**Mutations in a nanobody against a bacterial S4 domain-containing protein: predicted effects on binding**

The target was an RNA-binding S4 domain-containing protein from Bacteria; the chain studied may be one domain of it. S4 domains are small folds best known for binding structured RNA. The binder was a nanobody, a single antibody domain that contacts its target mainly through three loops, CDR1, CDR2 and CDR3. Residues were numbered sequentially along each chain.

Target sequence: MAKVFQLAREDIRLDALLKEAGIASSGGEAKHLIQSGQVRVDGAVELRRSTRLGPGMTVRVGPHELRLAGPPASPTP

Starting nanobody sequence: QVQLQESGGGLVQPGGSLRLSCAASGTGASIKRAGWYRQAPGKERELVASIGGDGGTYYAESVEGRFTISRDNVKNTLYLQMNSLKPEDTAMYYCRDYTRDSWGQGTQVTVSS

The two are predicted to dock like this:
């Protein structure tokens, strides 16, 4: 059920992830979701909007579940 | 606050092995989501391997099959087992705690004959 989120770089801030995945429409909404305890990272509540996430990690917010995939090491087609 | 200390670096011949350790200490120290990065002279720092809070792992393509990341939750220590080392693996290696975005001071790995 987890959707794969393809990282463009080696890490991402939690608040940026929620925005880029379309779960939050703004930085303010992302901040609210995180700081109100609605976001879990690898099964644990995360309150720090600036926490970093890398490949192989999972984020859950309500009905949404994202699995982070690393950027392509060799993007040549 | 979490303090991270790397160890286990050194000089090794091509084809050799090293095991890096990253010990977490300080009030409430607990390594969960973490990773190893490296930076060679004149290059940008790059992610080598990471481990999630649930134990899921990721490896850069350049080290796949040769390096293994692991975590000891009792000792609050992160490891990187490096086998079949190549001169291209020469770099300063850093551990990172993703939760607090904290970095260690680095340990030098030099692969040379």
């Amino acid at each position: 059920m987890a959707k794969v989120f393809q990282l463009a770089r080696e890490d991402i801030r939690l608040d940026a992830l929620l925005k880029e995945a379309g779960i939050a429409s703004s930085g303010g909404e992302a901040k609210h979701l995180i700081q109100s305890g609605q976001v879990r990272v690898d099964g644990a509540v995360e309150l720090r909007r600036s926490t970093r996430l890398g490949p192989g990690m999972t984020v859950r917010v309500g009905p949404h579940e994202l699995r982070l995939a690393g950027p392509p090491a060799s993007p040549t087609p | 606050q979490v303090q991270l200390q790397e160890s286990g670096g050194g000089l090794v011949q091509p084809g050799g092995s090293l095991r890096l350790s990253c010990a977490a200490s300080g009030t409430g120290a607990s390594i969960k989501r973490a990773g190893w990065y490296r930076q060679a002279p004149g290059k940008e720092r790059e992610l080598v391997a990471s481990i999630g809070g649930d134990g899921g792992t990721y490896y850069a393509e350049s080290v796949e099959g040769r390096f293994t990341i692991s975590r000891d939750n009792v000792k609050n220590t992160l490891y990187l087992q490096m086998n079949s080392l190549k001169p291209e693996d020469t770099a300063m290696y850093y551990c990172r705690d993703y939760t607090r975005d904290s970095w260690g001071q680095g340990t030098q790995v030099t692969v040379s004959s």

The target site combined strand residues (Val41, Gly56, Met57) with loop residues. It was chemically mixed: Glu10, Asp11, Asp42 and Glu46 were acidic, Arg48 and Arg52 were basic, and Val41, Leu53, Pro55 and Met57 offered nonpolar surface. In the starting model, binder Arg33 in CDR1 reached Glu46, Thr51 and the backbone of Arg52. CDR2 lay near Asp42, Pro55 and Gly70, and CDR3 ran along Thr51 and Arg52, with Arg96 also paired to Asp11. Framework residue Leu47 touched Glu10 and Pro55.

Structures and outcomes alike were computed, not measured: each effect came from comparing how favorable a structure prediction model judged the interfaces to be. Each design was compared with the baseline, the best design up to that point.

1. For the binder carrying Arg33→Asn in CDR1, the association with the target was predicted to be strongly disfavored relative to the baseline, which was kept. Arg33 had formed a salt bridge with target Glu46, hydrogen bonds to Thr51 and the backbone of Arg52, and packing against Val41 and Met57. The model did not settle on a placement for Asn33. Asparagine is shorter and uncharged, so loss of the charge pairing with Glu46 probably contributed.

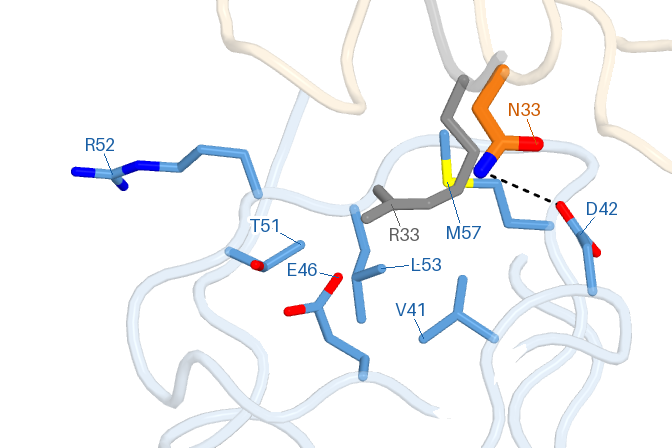
Close-up of Arg33→Asn, with the old side chain in gray, the new one in orange and target residues Val41, Asp42, Glu46, Thr51, Arg52, Leu53 and Met57 in blue. In every panel, a dashed line is a polar contact in that particular model; the text counts only contacts that most of the models share.

2. Asp101→Pro, in CDR3: predicted binding deteriorated sharply versus the baseline, which stayed in place. Asp101 had packed on target Arg52 and formed a salt bridge with it. Proline carries no charge and could not replace that salt bridge, a likely part of the loss. The position of Pro101 in the complex remained uncertain.

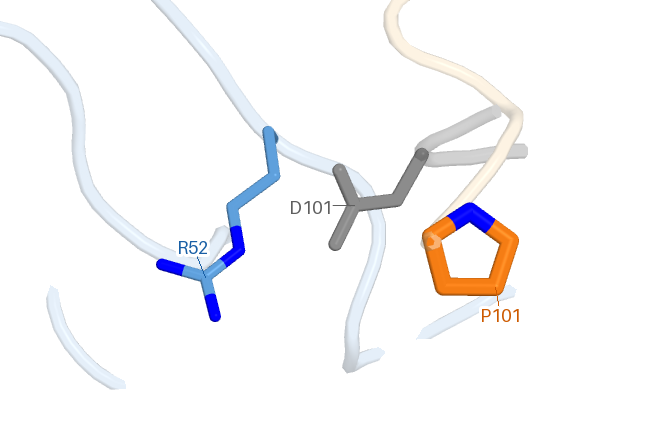
Close-up of Asp101→Pro beside target Arg52, with the variant laid onto the earlier design's pose.

3. The design with Arg33→Tyr, set against the baseline, was predicted to bind much more weakly, and the baseline was unchanged. The mutation replaced the same arginine as in the first design, this time with a large aromatic residue. Tyrosine can pack and hydrogen-bond, but it has no positive charge to pair with target Glu46, which may explain part of the drop. No reliable placement was obtained for Tyr33.

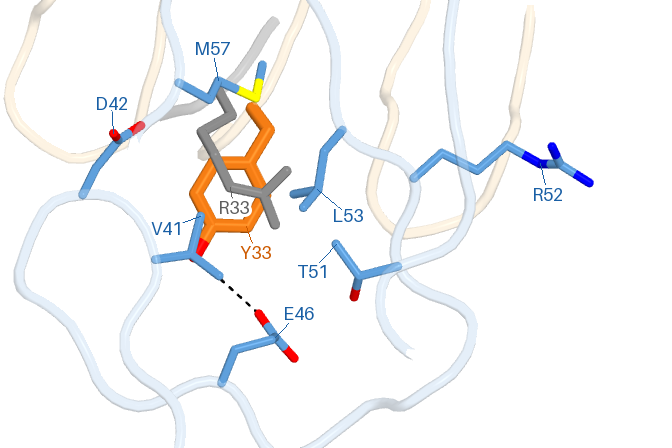
Close-up of Arg33→Tyr with target residues Val41, Asp42, Glu46, Thr51, Arg52, Leu53 and Met57.

4. The Arg33→Gly mutant was expected to bind the target about as well as the baseline did, and it was not carried forward. Gly33 kept only slight contact with target Asp42 and Met57, so the whole arginine network was gone. Binder Tyr98 also lost its backbone pairing with Arg52 and its packing there, and Thr99 lost its backbone hydrogen bond to Thr51. In return, binder Tyr37 packed on Glu10, Ser50 on Pro55 and Tyr98 on Gly54. These small gains do not clearly account for the near-equal result. It does show that losing the arginine contacts cannot, alone, explain the poor predictions for asparagine and tyrosine.

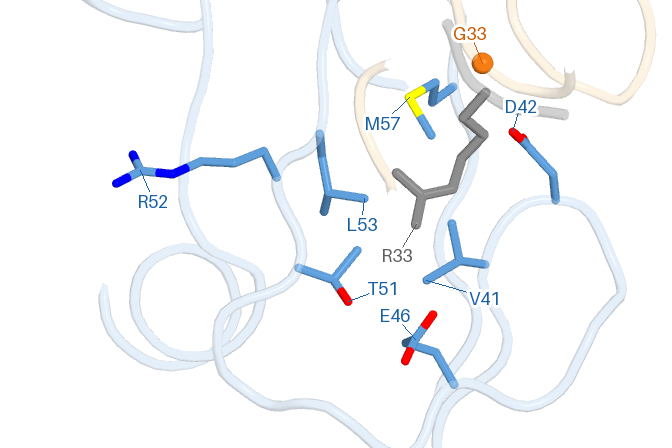
Close-up of Arg33→Gly with target residues Val41, Asp42, Glu46, Thr51, Arg52, Leu53 and Met57.

5. With Lys32→Arg in CDR1 and Asp54→Thr in CDR2, this binder was predicted to hold the target more tightly, and it became the new baseline. Asp54 had sat close to target Asp42, two negative charges side by side. Thr54 packed on Asp42 without that charge, so relief of repulsion is a plausible reason. Residue 32 made no steady target contact before or after the change. The mutations were made together, so their shares cannot be separated.

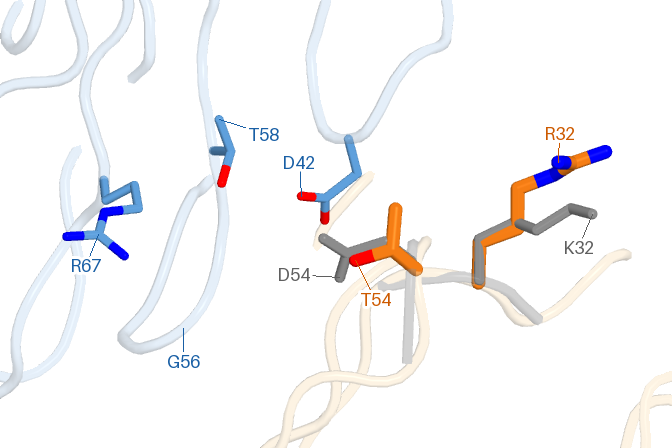
Close-up of Asp54→Thr and Lys32→Arg with target residues Asp42, Gly56, Thr58 and Arg67.

6. For the binder carrying Tyr98→Trp and Arg100→Glu, both in CDR3, the association with the target was predicted to be strongly disfavored relative to the baseline, which was retained. Trp98 packed on target Arg52, Leu53, Gly54 and Met57, but the backbone hydrogen bonds of residue 98 to Thr51 and Arg52 disappeared. Arg100 had been near Arg48, a like-charge pair; Glu100 removed that clash but found no steady contact of its own. Thr99 shifted its backbone hydrogen bond from Thr51 to Arg48, while Arg96 and Asp101 stopped packing on Arg52. The bulkier tryptophan may have disturbed the loop, although the pair of mutations leaves this unresolved.

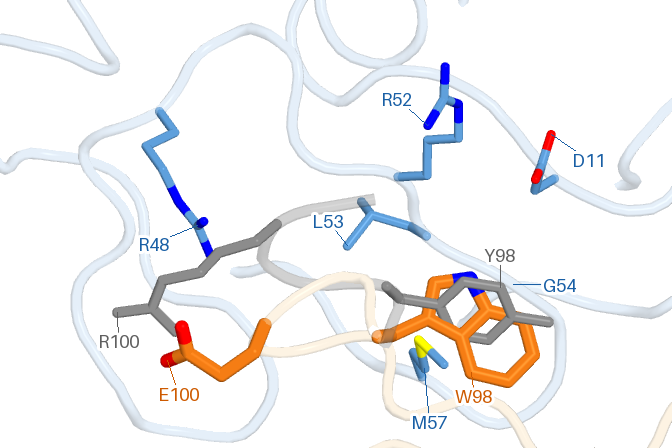
Close-up of Tyr98→Trp and Arg100→Glu with target residues Asp11, Arg48, Arg52, Leu53, Gly54 and Met57.

7. Gly53→Tyr, in CDR2: predicted binding deteriorated sharply versus the baseline, which did not change. Gly53 had used its backbone to hydrogen-bond with target Asp42. Tyrosine also has a backbone, but its large side chain may not have fitted where glycine had none. The model gave no dependable position for Tyr53.

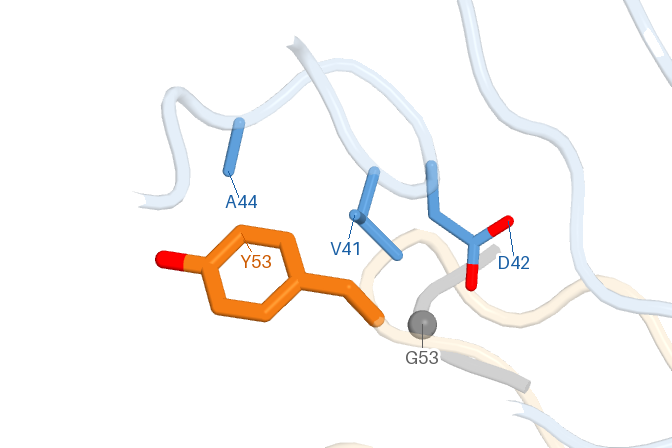
Close-up of Gly53→Tyr with target residues Val41, Asp42 and Ala44.

8. The design with Ser50→Leu and Gly52→Ser, both in CDR2, set against the baseline, was predicted to bind more tightly and replaced it. The Ser50 side chain had made a hydrogen bond to the backbone of target Pro55. Leu50 gave that up and packed on Gly54, Pro55 and Met57, while Ser52 packed on Met57, which Gly52 had only grazed. Binder Arg33 also gained packing on Asp42. Greater nonpolar contact from leucine probably helped, but the two mutations were not tested apart.

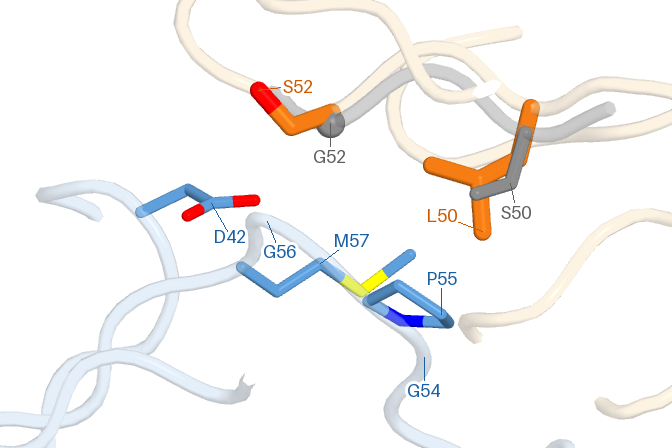
Close-up of Ser50→Leu and Gly52→Ser with target residues Asp42, Gly54, Pro55, Gly56 and Met57.

9. The Arg32→Asn, Asp101→Thr mutant was expected to bind the target far less avidly than the baseline, which was kept. In this baseline, the Arg32 side chain was modelled with a hydrogen bond to the backbone of target Asp42, and Asp101 still had its salt bridge with Arg52. Neither replacement had a trustworthy placement. Threonine, like proline earlier, lacks the negative charge to pair with Arg52, a likely contributor, though the change at position 32 may also have mattered.

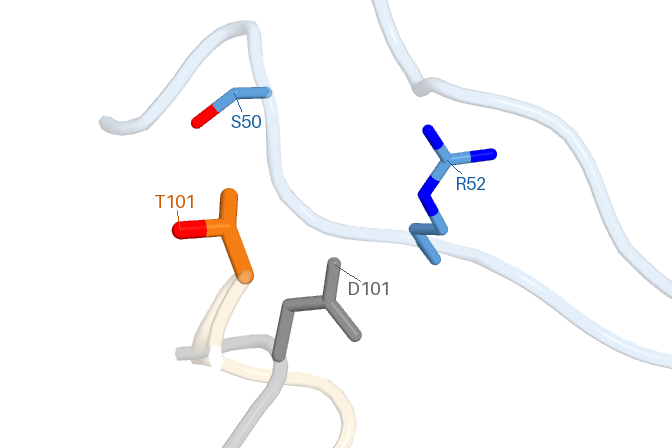
Close-up of Asp101→Thr with target residues Ser50 and Arg52.

10. With Thr99→Leu in CDR3, this binder was predicted to hold the target much more loosely, and the baseline stood. Thr99 had packed on target Arg48 and made a backbone hydrogen bond to Thr51. Leu99 kept the hydrogen bond but lost the packing, and Arg33 no longer packed on Asp42. A bulkier, nonpolar side chain may have suited the charged surroundings of Arg48 poorly; the contact changes alone seem modest for so large a drop.

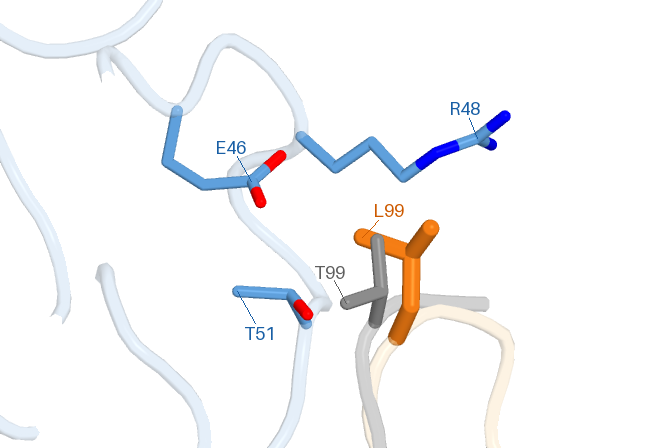
Close-up of Thr99→Leu with target residues Glu46, Arg48 and Thr51.

11. For the binder carrying Arg96→Gly and Tyr98→Gly, the association with the target was predicted to be strongly disfavored relative to the baseline, which remained. Arg96 had formed a salt bridge with target Asp11 and packed on Arg52, despite the like charge there. Tyr98 had packed on Arg52, Leu53 and Met57. Glycine offers neither charge nor an aromatic ring, so both kinds of side-chain contact were probably missed. Neither glycine was placed reliably, and the two losses cannot be ranked.

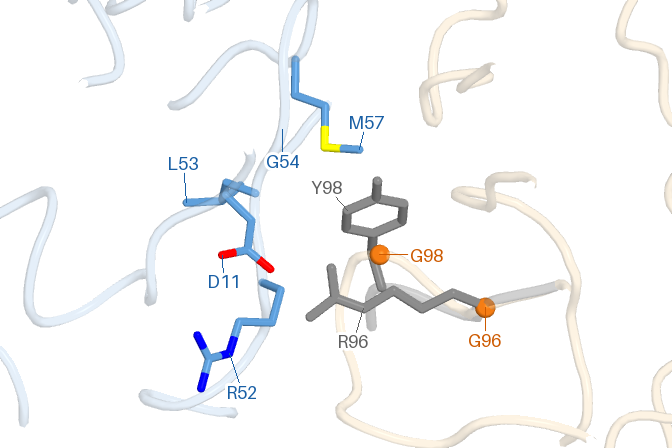
Close-up of Tyr98→Gly and Arg96→Gly with target residues Asp11, Arg52, Leu53, Gly54 and Met57, with the variant laid onto the earlier design's pose.

12. Arg32→His and Arg33→Pro, neighbors in CDR1: predicted binding deteriorated sharply versus the baseline, which was unchanged. Arg32 had hydrogen-bonded to the backbone of target Asp42, and Arg33 had kept its links to Glu46, Thr51 and Arg52. Proline's rigid ring may have disturbed the loop, something glycine at position 33 would not do. Both new residues were poorly defined in the model, and the cost of each mutation is unknown.

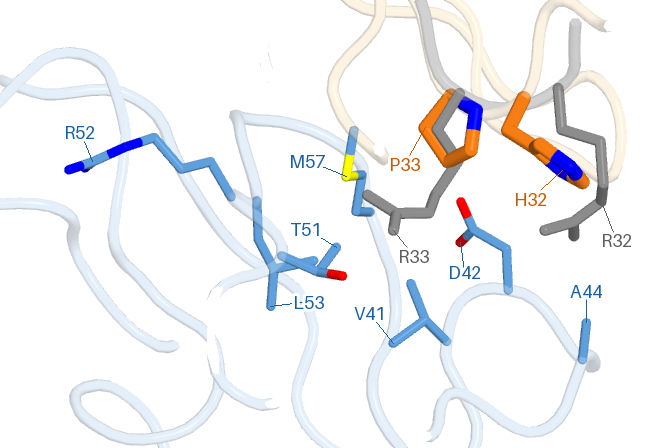
Close-up of Arg33→Pro and Arg32→His with target residues Val41, Asp42, Ala44, Thr51, Arg52, Leu53 and Met57.

13. The design with Gly56→Tyr in CDR2, set against the baseline, was predicted to bind more tightly and became the new baseline. Binder Gly56 had made no steady contact with the target. Tyr56 packed on the target's own Gly56, and this added aromatic contact is the likely source of the gain, since it was the only mutation made.

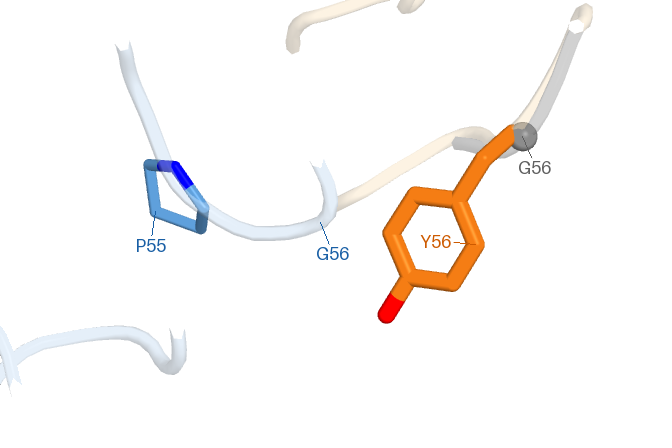
Close-up of Gly56→Tyr with target residues Pro55 and Gly56.

14. The Asp101→Tyr mutant was expected to bind the target far less avidly than the baseline, which was retained. Tyr101 still packed on target Arg52, but the salt bridge was gone. Binder Tyr58 also lost its packing on Gly70, and Arg96 its packing on Arg52. Contact with Arg52 without a negative charge was apparently not enough.

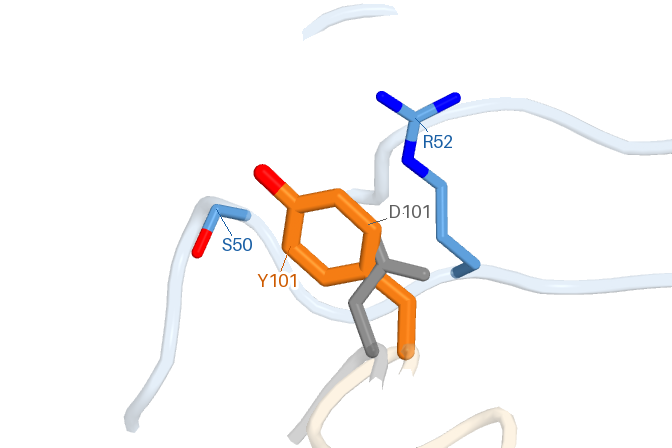
Close-up of Asp101→Tyr with target residues Ser50 and Arg52.

15. With Ser30→Asn in CDR1, this binder was predicted to hold the target about as tightly as the baseline, which was not replaced. Neither serine nor asparagine made steady contact with the target, which fits the small effect. Tyr58 lost its packing on target Gly70, apparently at little cost.

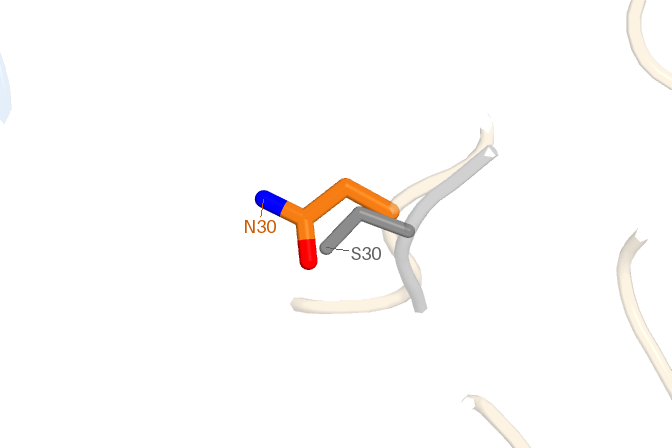
Close-up of Ser30→Asn, with no target residue close enough to be drawn.

16. For the binder carrying Tyr56→Leu and Arg96→Trp, the association with the target was predicted to be strongly disfavored relative to the baseline, which stayed. Tyr56 had packed on target Gly56, and Arg96 had paired with Asp11 while packing on Arg52. Tryptophan cannot supply the positive charge facing Asp11, a probable part of the loss. Neither new side chain was placed with certainty, and the pair does not show which change cost more.

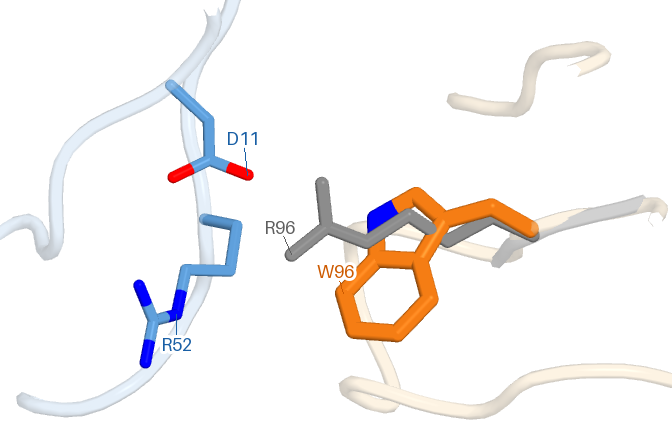
Close-up of Arg96→Trp with target residues Asp11 and Arg52, with the variant laid onto the earlier design's pose.

The best design overall was the one completed by Gly56→Tyr. It carried Lys32→Arg, Ser50→Leu, Gly52→Ser, Asp54→Thr and Gly56→Tyr, and was predicted to bind far better than the starting nanobody. Whether it binds in reality is unknown.

Final nanobody sequence: QVQLQESGGGLVQPGGSLRLSCAASGTGASIRRAGWYRQAPGKERELVALISGTGYTYYAESVEGRFTISRDNVKNTLYLQMNSLKPEDTAMYYCRDYTRDSWGQGTQVTVSS

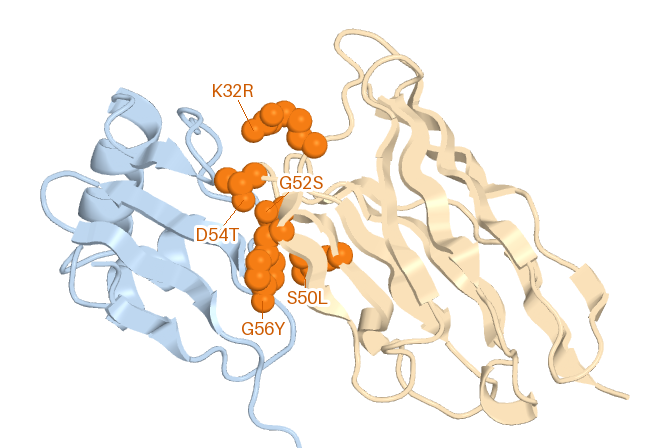
The whole final complex, with the target in pale blue, the binder in pale orange and the side chains that differ from the start as orange spheres.

**What this target wants from a binder**

The predictions favored a CDR3 that kept its charges matched to the target. Asp101 was the clearest case: proline and tyrosine alone, and threonine alongside a second mutation, all fared far worse, consistent with a need for negative charge facing target Arg52. Arg96, facing Asp11, and Tyr98, lying over Arg52, Leu53 and Met57, also appeared worth keeping, but both were changed only in pairs. Thr99 was best left small and polar, as leucine there was strongly disfavored.

In CDR2, the predictions favored filling the surface around Gly54, Pro55, Gly56 and Met57. Tyr56 was supported on its own; Leu50 and Ser52 were supported only together. Near Asp42, an uncharged residue such as Thr54 seemed preferable to an acidic one, though Lys32→Arg accompanied that change. Gly53 was best left without a bulky side chain, judging from tyrosine.

At position 33, arginine matched Glu46, Thr51 and the backbone of Arg52, and remained in the best design. Asparagine and tyrosine were poor substitutes, as was proline when paired with a change at position 32, yet glycine was nearly equal. Arginine was therefore a sound choice there, but not a proven necessity.